The binder covers an exposed β-strand of a CYTH domain-containing protein from Nitrospirota, along with one face of a neighboring helix and a loop bearing a pair of prolines. It is a nanobody (VHH), numbered sequentially along its chain rather than by an antibody convention.

Target sequence: MSAAPLIFRKNTLIEKHQIEGNDPPGRSFSRAVLITRTATGYTAKAQYESVVVETPSLPTIAEALRHLAGQLQKIGFRRLRTRLNFRGKKYYAEKEPWVDYPDPA

Starting nanobody: EVQLLESGGGLVQPGGSLRLSCAASGFIIKYYAMSWVRQAPGKGPEWVSGILPNPSLTYYADSVQGRFTISRDNSKNTLYLQMNSLRAEDTAVYYCARPRLIINSNDRIILIEESRGQGTLVTVSS

In the starting design, L101 and I103 of the binder's CDR3 loop form backbone hydrogen bonds with target S50, V52 and E54. On the target helix, I75 is surrounded by binder L52, L57, I103 and I109, while H67 and Q71 hydrogen-bond to binder D107. Binder Y31 and P53 cover the patch formed by target P24, P25 and R27.

All structures and binding changes are computed rather than measured, with each outcome reflecting how a structure prediction model scores the interface. Each candidate is made from, and compared with, the reference: the best design so far, initially the starting one.

## Candidate 1

Y31F leaves predicted affinity essentially unchanged. This CDR1 residue rests against target P25 and R27 as either tyrosine or phenylalanine, which suggests that the aromatic ring makes the contact and the hydroxyl adds little. The starting design remains the reference.

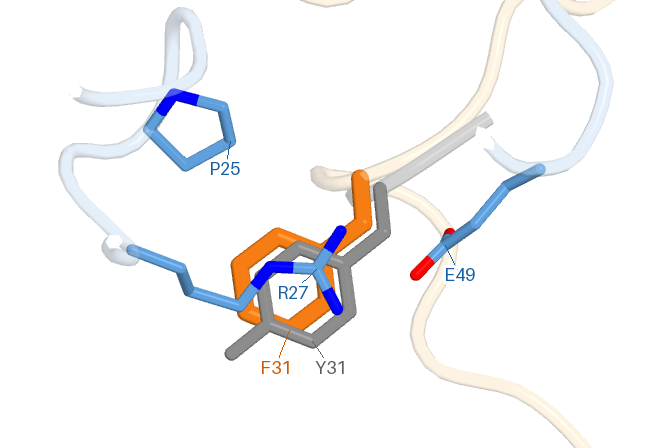
Y31F beside target P25, R27 and E49, with the old side chain in gray, the new one in orange and target residues in blue. Dashes in these pictures mark polar contacts in a single prediction; some don't hold up in repeat predictions, and the text doesn't count them.

## Candidate 2

With Y31S/I103V/D107L, computed binding goes down. The binder cannot be placed reliably, so only the old contacts offer an explanation. Serine removes the ring against target P25 and R27, valine shortens the side chain among target V53, Q71 and I75, and leucine cannot replace the aspartate's hydrogen bonds to the helix. Any of these could contribute.

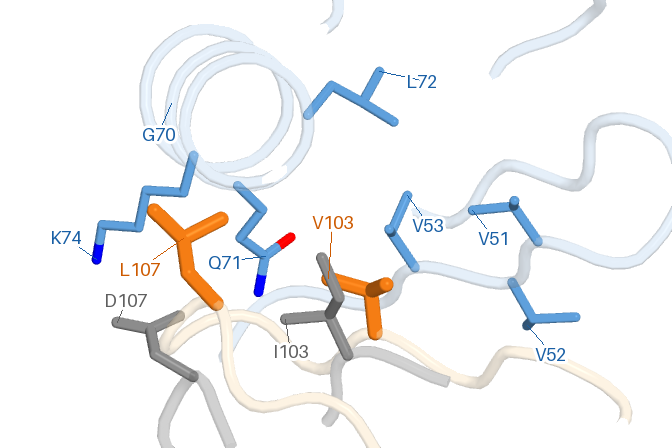
I103V and D107L overlaid on the reference pose, near target V53, Q71 and K74.

## Candidate 3

Y31E/L101F/N104V is inferior by the score, and its binding mode is uncertain. In the reference, binder L101 lies against target V51, while N104 only grazes target E54 and Q71. A bulkier residue at 101 may disturb the backbone pairing, or glutamate may be a poor substitute for the ring at 31.

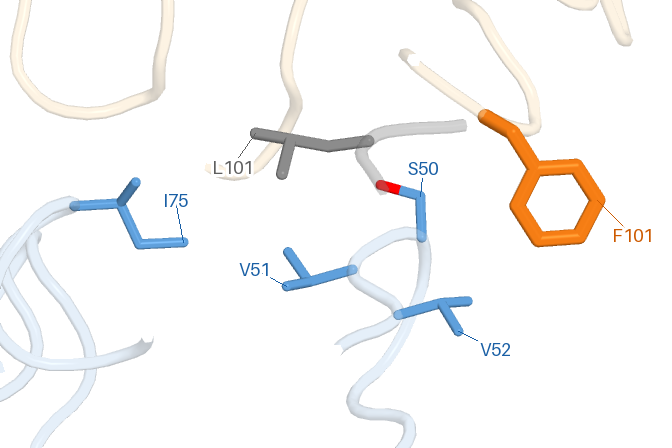
L101F superimposed on the reference pose, with target S50, V51, V52 and I75.

## Candidate 4

Predicted affinity is lower for N54D/R100K/I109V, which yields no dependable complex. Binder N54, in CDR2, has only marginal contact beforehand, whereas R100 leans on target V52 and I109 on target I75. The latter mutations are conservative but may loosen this packing; their effects cannot be separated from that of N54D.

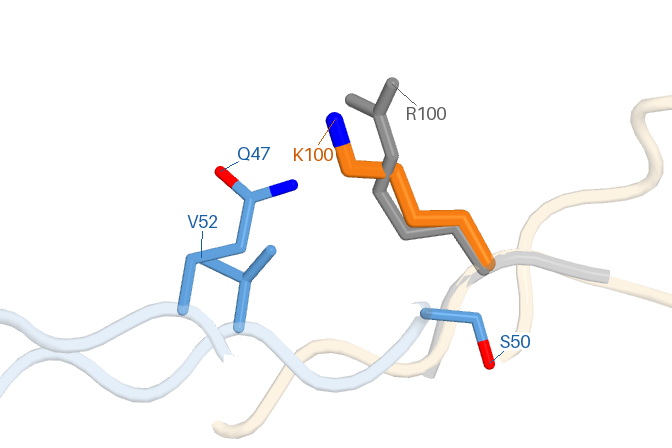
R100K with target Q47, S50 and V52.

## Candidate 5

P53Q sends computed binding sharply up. The CDR2 proline touches target P24 and P25, and the glutamine retains only P24, so added contact does not explain the gain. One possibility is that removing proline's backbone constraint lets CDR2 settle more favorably. This candidate becomes the reference, and P53Q is carried forward.

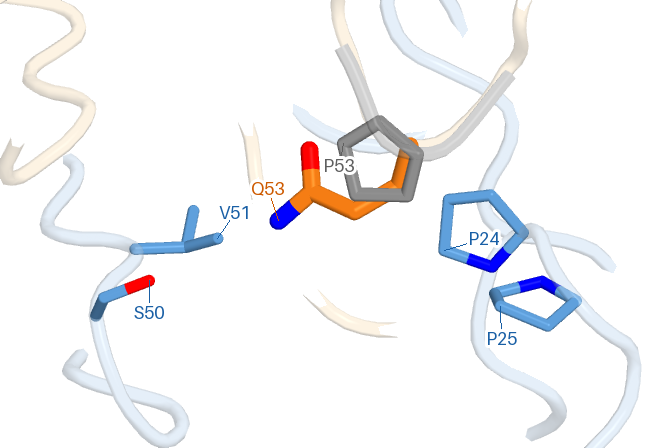
P53Q near target P24, P25, S50 and V51.

## Candidate 6

Y32F/I102Y/D107Y is far inferior to the new reference by the score. Before mutation, binder Y32 contacts target S50, I102 brushes target V52, and D107 bonds to target H67 and Q71; afterward, the placement is unreliable. Exchanging a small carboxylate for a large ring at 107 is the most drastic change, though it is not tested alone.

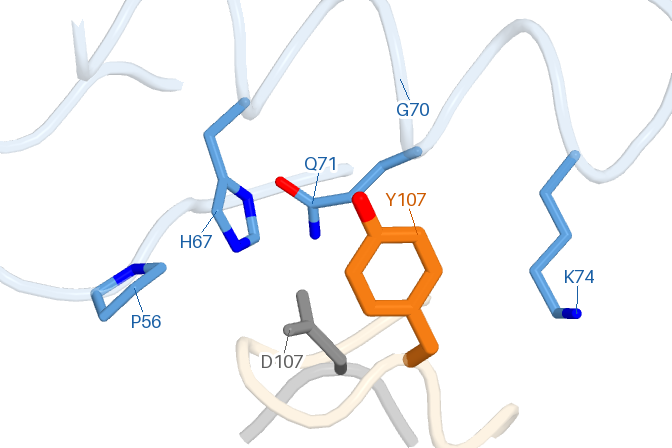
D107Y beside target H67, Q71 and K74.

## Candidate 7

For N54F/S105E, predicted affinity is much lower, and the new contacts cannot be trusted. The reference uses the backbone of binder S105 to bond with target E54, so a glutamate here may bring like charges together. Phenylalanine at 54 also adds bulk where asparagine only skims target P24, I75 and G76.

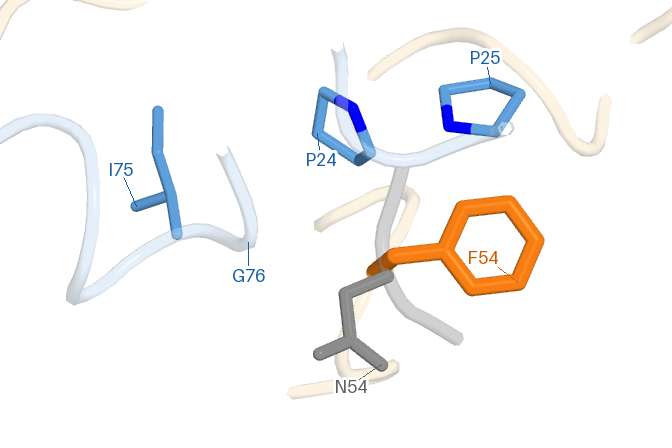
N54F with target P24, P25, I75 and G76.

## Candidate 8

D107G alone drives computed binding steeply down, leaving no well-defined pose. Glycine has no side chain to hydrogen-bond with target H67 and Q71, and it makes the loop more flexible. The aspartate therefore appears to fasten CDR3 to the helix, perhaps also holding the loop in shape.

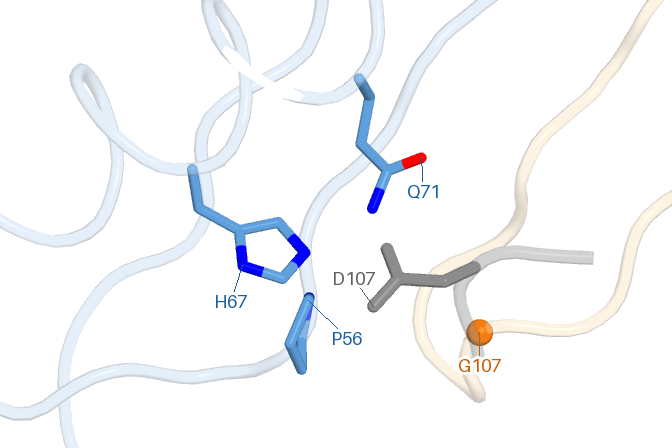
D107G near target P56, H67 and Q71.

## Candidate 9

R100K/D107G/E113P has much lower predicted affinity. Binder G107 loses the hydrogen bonds to the helix and scarcely reaches target Q71, while K100 trades the arginine's packing on target V52 for glancing contact with S50 and V52. Binder position 113 has no consistent target contact in either form. D107G could account for the decline, given its effect alone.

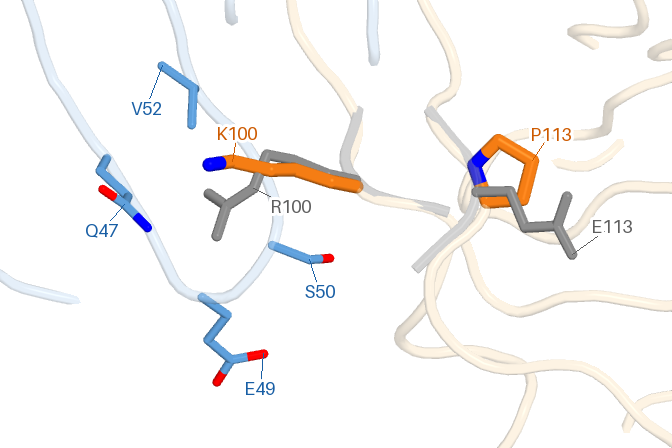
R100K and E113P, shown with target Q47, E49, S50 and V52.

## Candidate 10

By the score, Y31E/L101W is far inferior, and the binder's position is unresolved. Binder L101 pairs with the target backbone while fitting against V51 and I75, a space that may be too tight for tryptophan. Glutamate at 31 could in principle attract target R27, but it gives up the flat surface that covers P25.

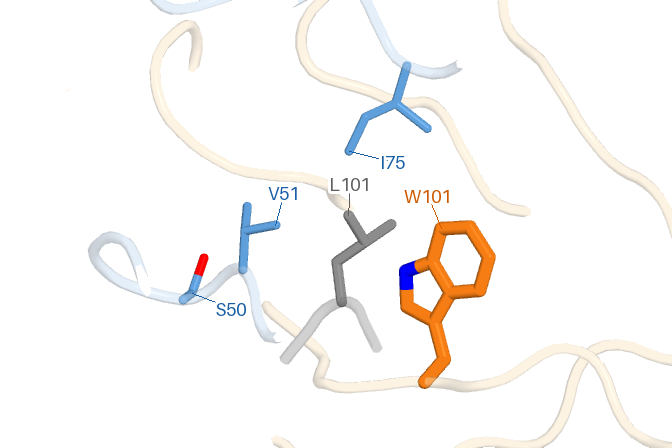
L101W laid onto the reference pose, beside target S50, V51 and I75.

## Candidate 11

Computed binding goes down with Q53M/D107N. The contacts do not explain this, since they expand. Binder M53 reaches target P25 as well as P24, and N107 keeps the bonds to target H67 and Q71 while adding a backbone hydrogen bond to K74. Binder N104 and S105 also gain contacts with target Q71 and P56, respectively. The lost charge at 107 or the lost amide at 53 may matter more.

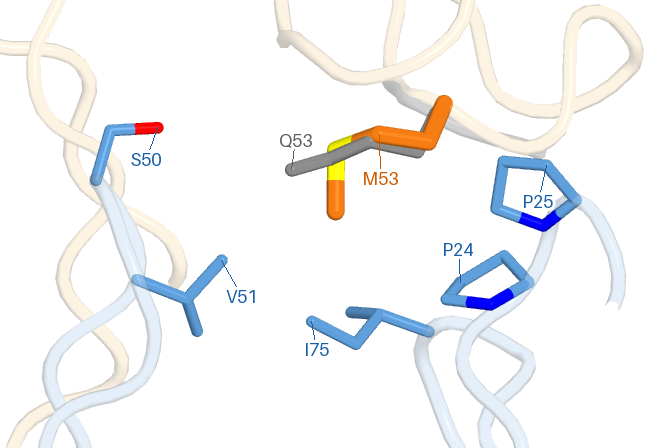
Q53M with target P24, P25, S50, V51 and I75.

## Candidate 12

Y31F/S105T/D107G lowers predicted affinity greatly and gives no credible arrangement of the complex. Y31F alone is neutral in the starting design, and S105T adds a branch where the binder backbone bonds to target E54. Removing the aspartate's link to the helix is probably enough to explain the result.

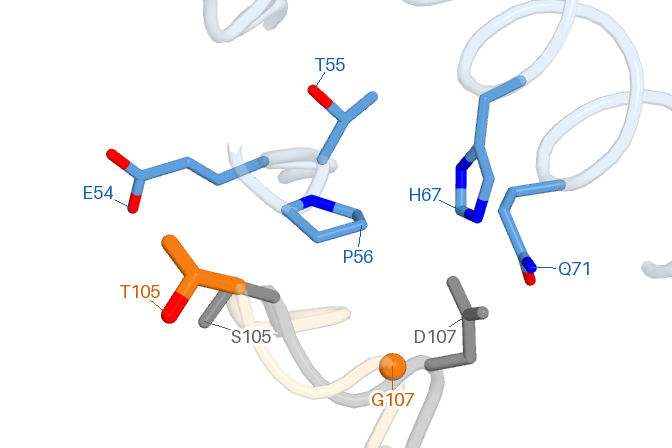
S105T and D107G near target E54, T55, H67 and Q71.

## Candidate 13

R100L/D107G is far inferior by the score. Leucine might be expected to suit target V52, which the arginine contacts, but no reliable pose is available to show this. Any benefit at binder position 100 evidently fails to offset glycine at 107.

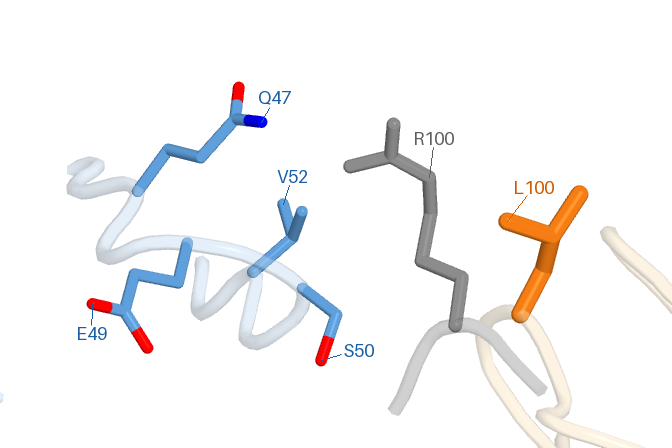
R100L overlaid on the reference pose, with target Q47, E49, S50 and V52.

## Candidate 14

With I103L, computed binding falls a long way, and the binder is no longer placed with certainty. The isoleucine bonds through its backbone to target V52 and E54 while its side chain sits among V53, Q71 and I75, bridging strand and helix. Leucine has the same size but branches differently, so shape, or isoleucine's preference for extended backbone, seems to matter.

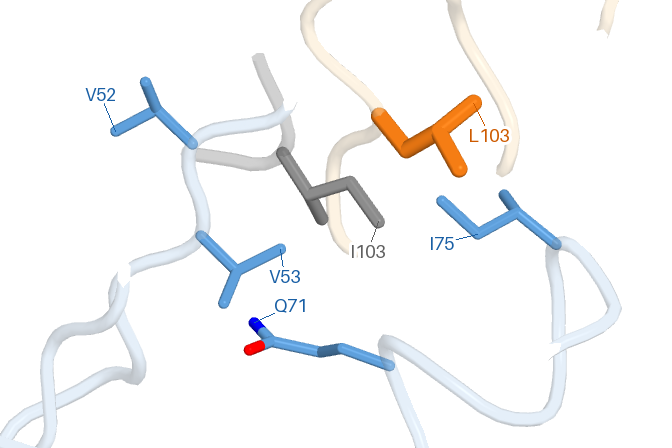
I103L superimposed on the reference pose, among target V52, V53, Q71 and I75.

## Candidate 15

Predicted affinity is much lower for N54D/S105T/D107G, whose contacts remain undetermined. Binder N54 is peripheral in the reference, whereas S105 and D107 tie CDR3 to the target's strand and helix. The outcome resembles that of D107G alone and says little about the accompanying mutations.

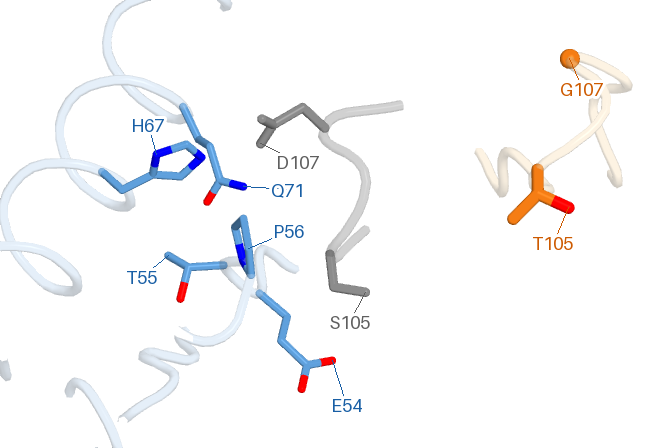
S105T and D107G laid onto the reference pose, with target E54, T55, H67 and Q71.

## Candidate 16

N54D/I102V is superior by the score. Both positions stay at the fringe: binder D54 grazes target P24 and I75, and V102, like the isoleucine, just reaches target V52. Neighboring binder Q53 gains contact with target P25, which may reflect a small adjustment of CDR2. Neither mutation can be credited separately, and both join P53Q in the new reference.

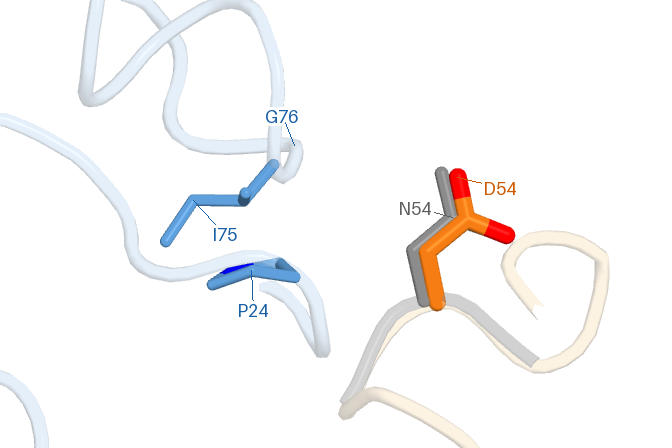
N54D beside target P24, I75 and G76.

## Candidate 17

Y31F/S105T takes computed binding sharply down. Binder F31 retains the contacts with target P25 and R27, but T105 lies against target E54 and T55 without serine's backbone hydrogen bond to E54. Binder Q53 also loses touch with target P25. These losses offer a tentative explanation, and the reference is unchanged.

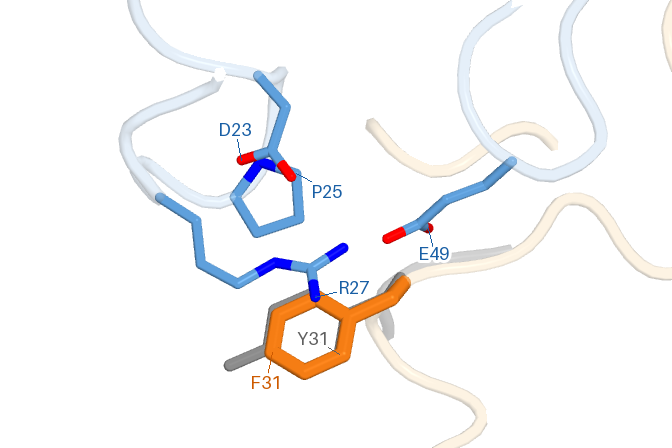
Y31F with target D23, P25, R27 and E49.

## Candidate 18

For S105T/D107G, predicted affinity is far lower, with no trustworthy pose. The mutations alter the binder residue bonded to target E54 and remove the side chain bonded to target H67 and Q71. The presence of N54D/I102V does not appear to make the aspartate at 107 dispensable.

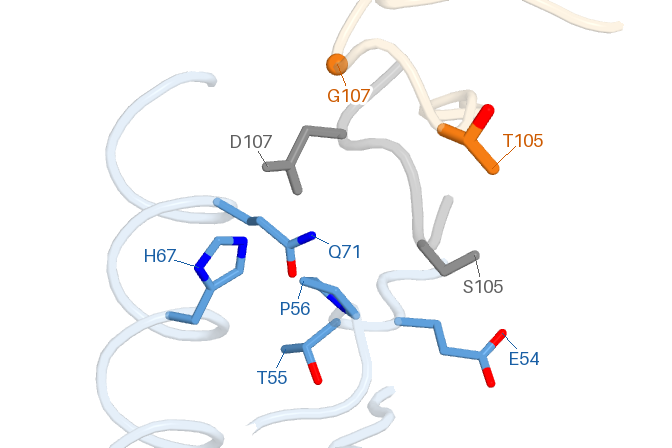
S105T and D107G overlaid on the reference pose, near target E54, T55, P56, H67 and Q71.

## Candidate 19

Computed binding goes up with Y31F/P99N/S105T, and all three mutations are kept. As in candidate 17, binder F31 stays on target P25 and R27, T105 exchanges the backbone bond for packing against target E54 and T55, and Q53 loses target P25. Binder R100 additionally loses its packing on target V52.

Only P99N distinguishes the two candidates, so it is responsible for the reversal in this background. The contacts do not show why, since proline and asparagine both only skim target S50. Freeing the backbone near the base of CDR3 may help the loop accommodate threonine at 105.

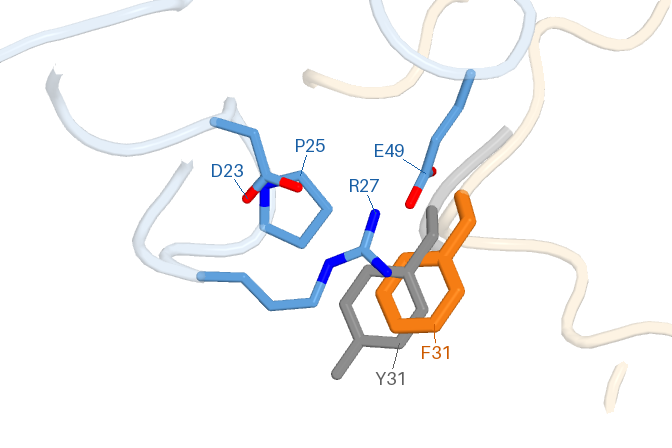
Y31F near target D23, P25, R27 and E49.

## The final design and the target's preferences

Candidate 19 is the best design overall. It carries Y31F/P53Q/N54D/P99N/I102V/S105T, has much higher predicted affinity than the starting nanobody, and forms a confidently modelled interface.

Final nanobody: EVQLLESGGGLVQPGGSLRLSCAASGFIIKFYAMSWVRQAPGKGPEWVSGILQDPSLTYYADSVQGRFTISRDNSKNTLYLQMNSLRAEDTAVYYCARNRLVINTNDRIILIEESRGQGTLVTVSS

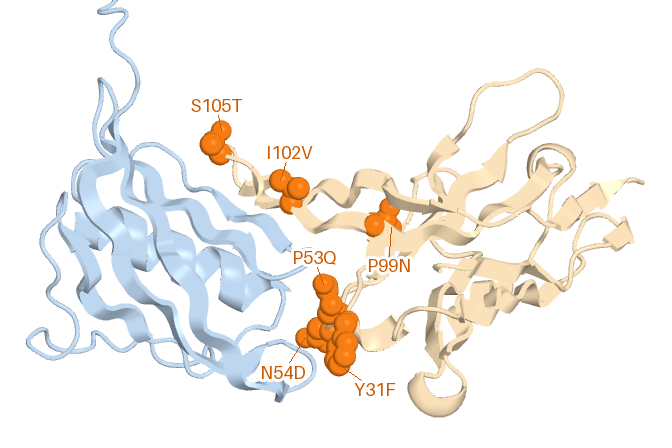
The final complex, with the target in pale blue, the binder in pale orange and side chains that differ from the start as orange spheres.

The predictions favor a CDR3 that pairs with the backbone of target S50, V52 and E54 through binder L101 and I103. The clearest side-chain preferences are isoleucine at 103, between strand and helix, and aspartate at 107, facing target H67 and Q71. Aliphatic binder residues at 52, 57, 101, 103 and 109 surround target I75, although 52 and 57 are never varied. Either tyrosine or phenylalanine at binder position 31 suits target P25 and R27.

Around this core, the predictions favor glutamine over proline at binder position 53, N54D/I102V as a pair, and asparagine over proline at 99 when F31 and T105 are present. Threonine at 105 appears in an improved design only alongside P99N.

The predictions most clearly disfavor I103L and D107G. Other replacements at 107, aromatic residues at 101, serine or glutamate at 31, replacements of R100, and N54F/S105E also accompany lower computed binding, but only in combinations, so the case for avoiding each is weaker.